Mutating a nanobody against a bacterial anti-sigma factor antagonist

The target, a bacterial anti-sigma factor antagonist: MDFKIEKSDGTARVVILESRIDVGNAERFKKILADCTKKGHYDVVVDLRNVEFMDSSGLGALVFGLREIKHRHGELKVSGLSKHVSSMFKVTRLDRIFKIV

The starting nanobody, numbered sequentially rather than by an antibody scheme: QVQLVESGGGLVQAGGSLRLSCAASGRSIEFYNMGWFRQAPGKEREFVAAIRFIGSSTYYADSVKGRFTISRDNAKNTVYLQMNSLKPEDTAVYYCAASDELSSSPEPPSSYNYWGQGTQVTVSS

The two are predicted to dock like this:
């Protein structure tokens, strides 16, 4: 999975460079998110600006990342939701779980 | 690892009420699906009730609908089972369970990864 980390004022912005997050890369996405606190990142924004498609595997990976970061007393937010991904958040009610910035 | 400890069991007369508590530790239950199961002597563990973390949707076995209510208090990291109009057939060990899977079915025991040790409920006639 292609991604980059942009750091600013104690915030780590994880910019996903893939256009899709699905069963093919969801496990790699989980690992990226779980590793954030191991790398000293506790205020995390997952930037999905390039992501045009996300299925249940991708959504599950986000919830997994949220649980792992919260367990270590961090915060995980999401940004850059496309129309499709925003619709998936609303249908699954994940827009009520994640802070969208 | 989430650890689950049930309490509130005991002996009660038929028609009575009990409230079971499931105190969780190690992880916040805010992002877990939670369930209650029970097992009577010589029987398999059966589904009683579940509550999902998304939307707080609740599910009940037919045998307990209208009598039992599952709820959660995320601030106390605790799940409750309010049991009203108890019957002798409700006598069992009651288990709290948690699932870290987003989309699992609420009823099968195989959907749940974490289990408490159980609390005895005995309903006398």
């Amino acid at each position: 999975m292609d991604f980059k980390i942009e750091k600013s004022d104690g915030t780590a912005r994880v910019v996903i460079l893939e256009s899709r997050i699905d069963v093919g890369n969801a496990e790699r996405f989980k690992k990226i998110l779980a590793d954030c606190t191991k790398k000293g990142h506790y205020d995390v924004v997952v930037d999905l600006r390039n992501v045009e498609f996300m299925d249940s595997s991708g959504l599950g990976a986000l919830v997994f990342g949220l649980r792992e970061i919260k367990h270590r007393h961090g915060e995980l937010k999401v940004s850059g939701l496309s129309k499709h991904v925003s619709s998936m958040f609303k249908v699954t009610r994940l827009d009520r779980i994640f802070k969208i910035v | 690892q989430v650890q689950l400890v049930e309490s509130g069991g005991g002996l009660v007369q038929a028609g009575g009420s009990l409230r079971l508590s499931c105190a969780a530790s190690g992880r916040s239950i805010e992002f877990y699906n939670m369930g209650w199961f029970r097992q009577a002597p010589g029987k398999e563990r059966e589904f009683v009730a579940a509550i999902r973390f998304i939307g707080s949707s609740t599910y009940y076995a037919d045998s307990v609908k209208g009598r039992f209510t599952i709820s959660r208090d995320n601030a106390k990291n605790t799940v409750y089972l309010q049991m009203n109009s108890l019957k002798p057939e409700d006598t069992a060990v009651y288990y709290c369970a948690a699932s870290d899977e987003l989309s699992s079915s609420p009823e099968p025991p195989s959907s749940y990864n974490y289990w408490g040790q159980g609390t005895q409920v005995t309903v006398s006639s």

Every structure and every verdict on binding here is a computed prediction, not a measurement.

Step 1. Q: The parent, meaning the best design so far, is the starting nanobody, which has no reliable pose on the target and so no contacts we can assign. What verdict would you give S28T in CDR1 together with S57T in CDR2?
A: Neutral; predicted binding is flat. Each mutation adds a methyl group and keeps a hydroxyl, and the pose remains uncertain. The parent stays.

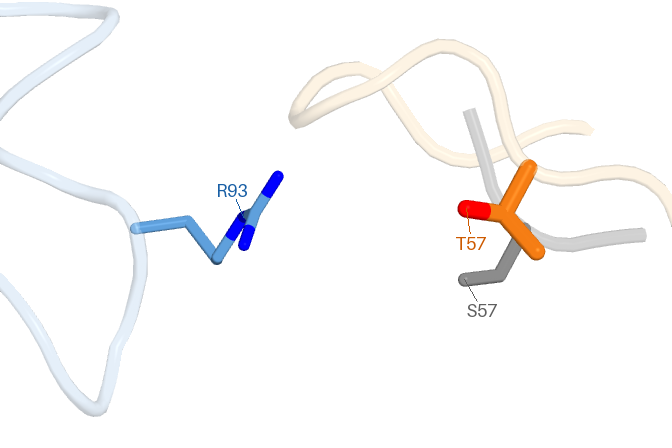
S57T near target R93, with the old side chain in gray, the new one in orange and the target's residues in blue. Only one of the repeated predictions is pictured each time, with dashes for its possible hydrogen bonds; the description keeps to bonds found in a majority of the models.

Step 2. Q: The nanobody's I54, in CDR2, has no known partner on the target. Does I54M improve, impair or maintain binding?
A: It likely impairs it, by this prediction, and is dropped. Methionine is also hydrophobic, but is longer and more flexible than β-branched isoleucine. That may suit the loop less well, though there is no trustworthy pose to show it.

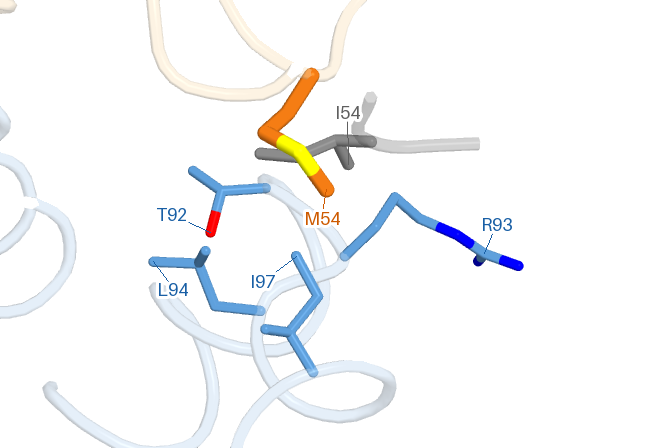
I54M with target T92, R93, L94 and I97.

Step 3. Q: Suppose we change both I54 and its CDR2 neighbour G55, whose contacts are equally unknown. Would a variant with I54L and G55F beat the parent?
A: Probably not; it is predicted to fall short. The pose is still unresolved. Leucine moves the branch point outward and phenylalanine puts a ring where there was no side chain, so either could disturb the loop.

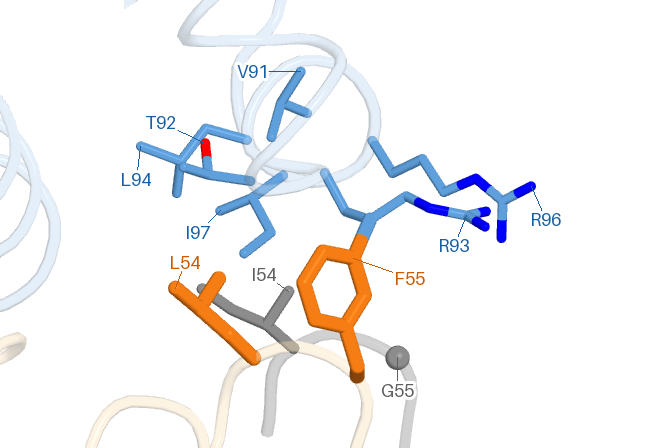
I54L and G55F with target V91 to L94, R96 and I97.

Step 4. Q: F31 is an aromatic residue in CDR1, again with no assignable contacts. How would you judge F31N?
A: Unfavourable; predicted binding goes down. A large hydrophobic ring becomes a small polar amide, and no dependable pose emerges. The position may need some nonpolar surface, but that is only an inference. We keep the parent.

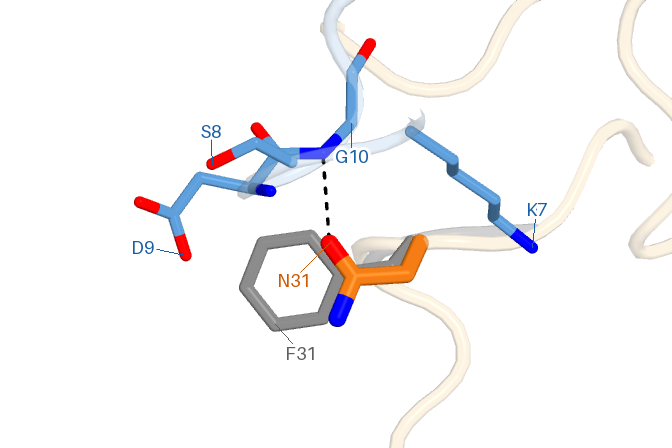
F31N with target K7, S8, D9 and G10, the old binder laid onto the new pose.

Step 5. Q: Next door in CDR1 is Y32, whose partners we cannot name either. Do you expect Y32Q to raise binding, lower it or leave it alone?
A: It is expected to lower it. Glutamine can still form hydrogen bonds but lacks tyrosine's broad, flat face. With both poses uncertain, contacts cannot explain the loss, and Y32 stays.

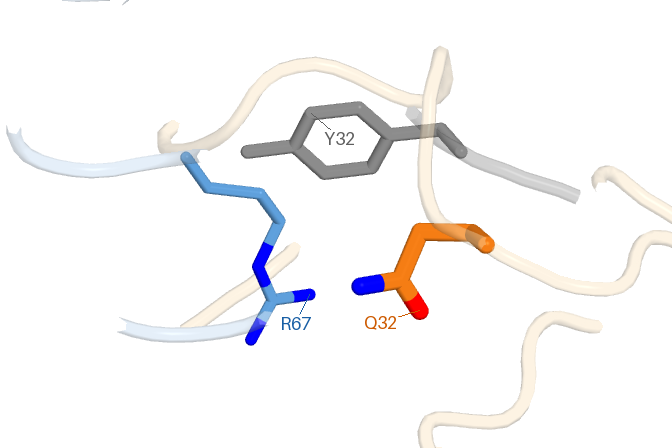
Y32Q beside target R67.

Step 6. Q: Now pair Y32L with L102I in CDR3, where the parent likewise offers no firm contacts. If built, would this variant outdo the parent?
A: Probably not; it is computed to bind less well and still has no convincing pose. Both replacements of Y32 remove the ring and both lose ground, which hints that the ring is useful. Here, however, L102I could equally be responsible. Neither is kept.

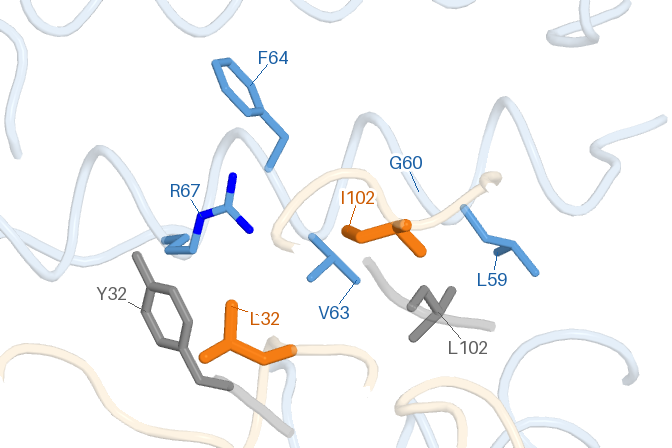
L102I and Y32L with target L59, G60, V63, F64 and R67.

Step 7. Q: Return to F31 in CDR1, still without a defined partner. What is your verdict on F31L?
A: Strongly favourable; predicted binding goes up a long way, and a well-defined pose appears. L31 rests against L66 and R67 in a target helix, with a backbone hydrogen bond to R67. Leucine plausibly supplies the nonpolar surface that asparagine lacks, in a more compact shape than phenylalanine. This variant becomes the parent.

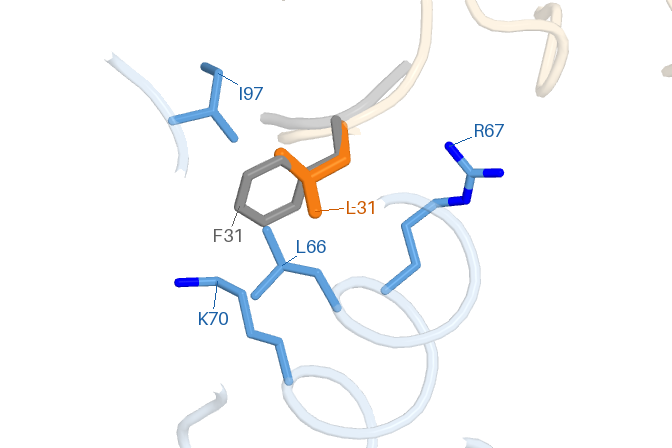
F31L with target L66, R67, K70 and I97.

Step 8. Q: In this parent, E30 of CDR1 forms a salt bridge with the target's K70. Estimate whether E30G improves, impairs or maintains binding.
A: It likely impairs it, and the predicted loss is large. G30 makes no lasting contact, and over in CDR2 the nanobody's F53 loses touch with target I97. The charge pair probably helps hold the nanobody in register, and glycine may also loosen the loop. E30 stays.

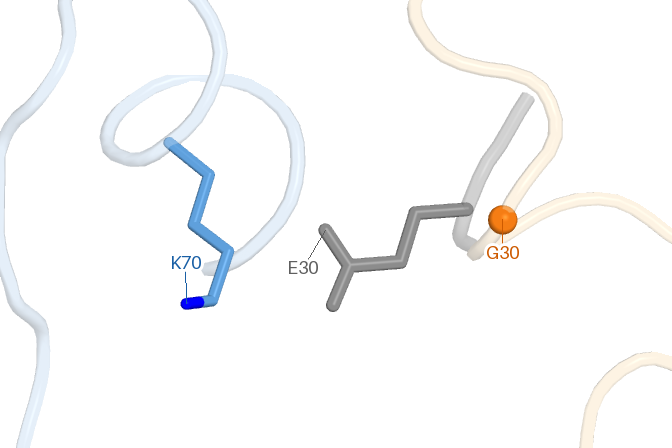
E30G beside target K70.

Step 9. Q: In CDR2, I54 lies against target R93 and I97, while S57 only grazes R93. Would a variant with I54V and S57T beat the parent?
A: Most likely yes, the prediction says. V54 keeps the contact with R93 but gives up I97, and T57 forms a hydrogen bond to R93. A shorter side chain that keeps its β-branch may let CDR2 settle against this target loop, or the new bond may matter more. Neither mutation is tested alone, so we cannot divide the credit. Both enter the new parent.

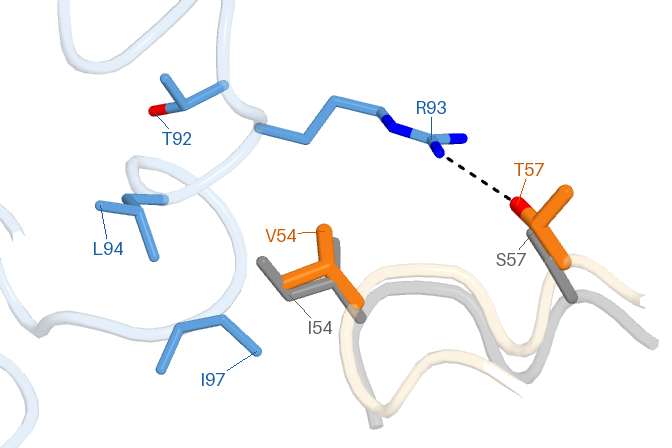
I54V and S57T with target T92, R93, L94 and I97.

Step 10. Q: L31 touches target L66 and R67 and has its backbone hydrogen bond to R67. With CDR2 now altered, how would you rate the reversion L31F?
A: Very unfavourable; predicted binding drops sharply. F31 keeps those contacts and even adds K70 and I97, but the E30 salt bridge to K70 and the F53 contact with I97 both vanish. The ring seems to intrude on target residues that other nanobody side chains were using. Touching more of the target is no gain if it displaces good neighbours, and L31 stays.

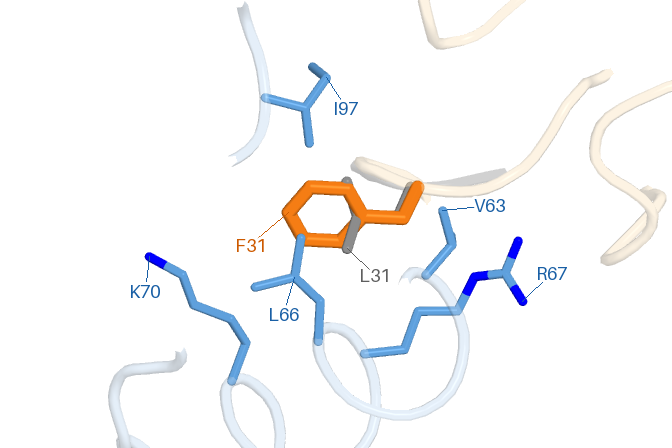
L31F with target V63, L66, R67, K70 and I97.

Step 11. Q: Take the same leucine, seated on target L66 and R67. Is L31Q likely to help, hurt or make no difference?
A: It is predicted to hurt badly, and the variant has no reliable pose. Glutamine is not far from leucine in size, but its amide needs hydrogen-bond partners that L66 and the hydrocarbon stem of R67 are unlikely to offer. This agrees with the result for asparagine. The parent stands.

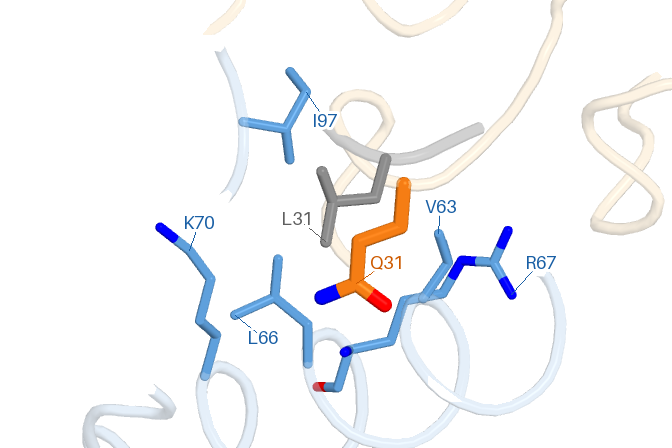
L31Q with target V63, L66, R67, K70 and I97, the variant laid onto the earlier design's pose.

Step 12. Q: Lysine has a long hydrocarbon stem and a charged tip. In place of the leucine on target L66 and R67, would L31K outperform the parent?
A: Probably not; it is modelled to fall far short, and the pose again becomes uncertain. A positive charge would sit poorly against L66 and would probably be repelled by the target's R67 and K70. We keep leucine.

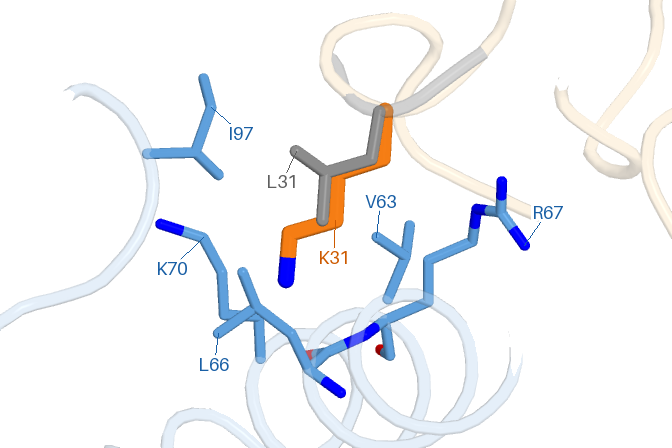
L31K with target V63, L66, R67, K70 and I97, the variant laid onto the earlier design's pose.

Step 13. Q: F53 in CDR2 leans on the target's V63 and I97. What verdict would you give F53Y?
A: Strongly unfavourable; predicted binding falls steeply, and no dependable pose remains. The only addition is a hydroxyl group. Against two hydrophobic side chains, it probably lacks either room or a partner to replace the water it sheds. F53 is retained.

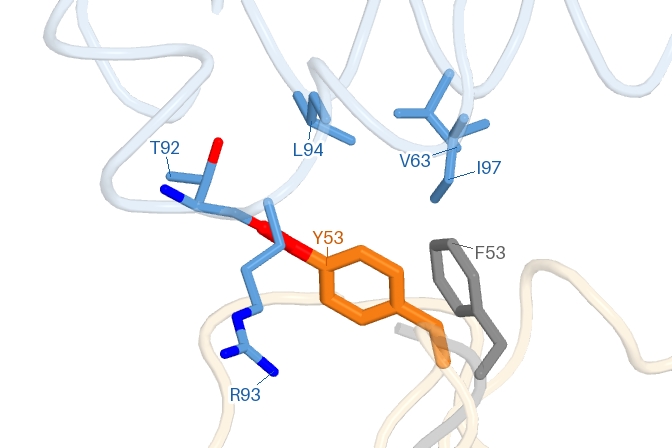
F53Y with target V63, T92, R93, L94 and I97.

Step 14. Q: L102 in CDR3 contacts target L59, G60 and L94. Estimate whether L102F strengthens, weakens or maintains binding.
A: It likely strengthens it, by this prediction. F102 keeps all those partners and also reaches V63 and T92. Because G60 has no side chain, the helix probably leaves a hollow that a ring fills better than leucine. Unlike at position 31, the added bulk costs no contact elsewhere. This is the new parent.

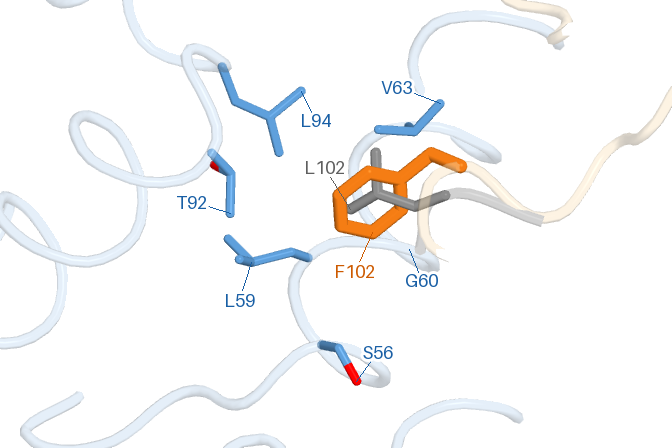
L102F with target S56, L59, G60, V63, T92 and L94.

Step 15. Q: D100 in CDR3 has a backbone hydrogen bond to target R67. Assuming D100E were built, would it beat the parent?
A: Probably not; they are predicted to be about even. E100 preserves the bond and also lies against R67, to no clear benefit. Since the charge and the backbone interaction are unchanged, side-chain length seems to matter little. The parent keeps D100.

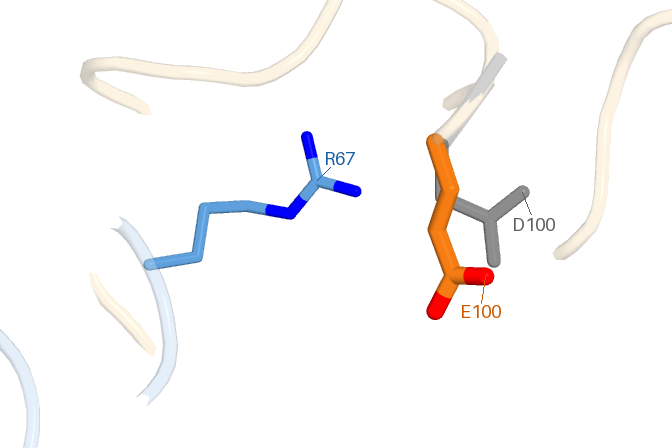
D100E beside target R67.

Step 16. Q: The nanobody's S56, in CDR2, has no persistent contact with the target. How would you call S56G?
A: Neutral; computed binding is essentially level. G56 makes no regular contact either, and the loop apparently tolerates the extra flexibility. The mutation is not carried forward.

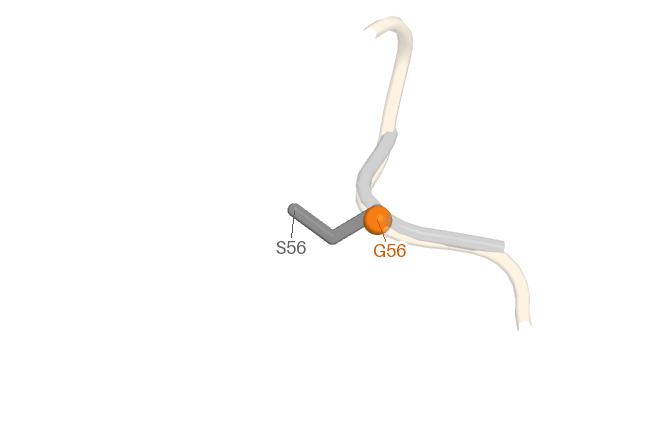
S56G in the nanobody, with no target residue close enough to be drawn.

Step 17. Q: E107 in CDR3 also has no stable partner on the target. Does E107Y improve, impair or maintain binding?
A: It likely maintains it, with little predicted change. Y107 finds no partner either. Trading a charge for an aromatic ring is a large chemical change, but it seems to fall too far from the target to count. The parent is unchanged.

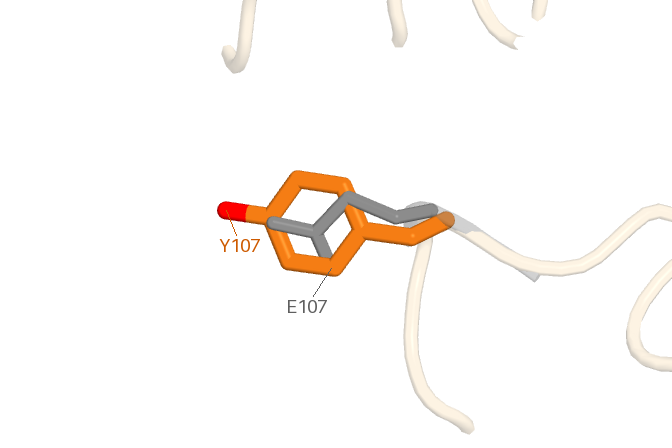
E107Y in the nanobody, with no target residue near enough to show.

Step 18. Q: L31 still sits against target L66 and R67, with its backbone hydrogen bond to R67. With F102 now in place, would L31Y do better than the parent?
A: Probably not; it is predicted to fall short. Like phenylalanine, tyrosine keeps the leucine's contacts and spreads onto K70 and I97, while the E30 salt bridge to K70 is lost. The setback is smaller than with L31F, and F53 keeps its contact with I97, but the parents differ, so the two rings are not directly comparable. Crowding near K70 fits both results, and leucine stays.

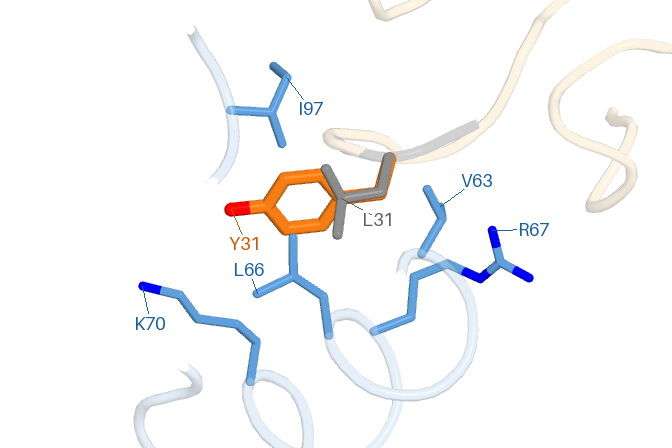
L31Y with target V63, L66, R67, K70 and I97.

The best design overall is the one from step 14, carrying F31L, I54V, S57T and L102F. It has a well-defined modelled interface and is predicted to bind far better than the start.

Its sequence: QVQLVESGGGLVQAGGSLRLSCAASGRSIELYNMGWFRQAPGKEREFVAAIRFVGSTTYYADSVKGRFTISRDNAKNTVYLQMNSLKPEDTAVYYCAASDEFSSSPEPPSSYNYWGQGTQVTVSS

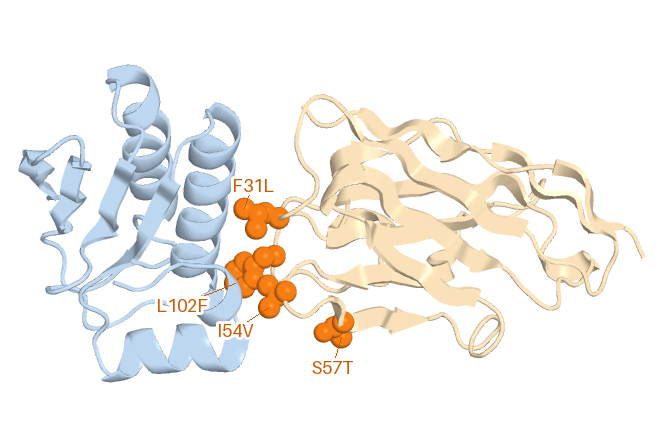
The final complex, with the target in pale blue, the nanobody in pale orange and the side chains that differ from the start as orange spheres.

So what does this target want from a binder? The predictions favour closely fitted nonpolar side chains on its helical surface. Nanobody position 31 does best with leucine against target L66 and R67. Position 53 prefers phenylalanine to tyrosine against V63 and I97, and position 102 prefers phenylalanine to leucine across L59, G60, V63, T92 and L94. Beside the target's R93, they favour V54 and T57 as a pair, although the T57 hydrogen bond is not evident in the final model.

Around that core, the predictions favour an acidic side chain at position 30 to pair with target K70. The target's R67 is a hub, making backbone hydrogen bonds with L31 and D100 and lying against Y32, whose ring seems worth keeping. Aspartate and glutamate serve about equally at 100. The nanobody's R27 forms a salt bridge with target E68 and touches H71, though no step tests its importance.

The predictions argue against polar, positively charged or aromatic side chains at 31, a hydroxyl on the ring at 53, and glycine at 30. They also disfavour methionine at 54, though only in a design with no settled pose. The mutations tried at nanobody positions 56 and 107, which make no lasting contact with the target, leave predicted binding about where it was.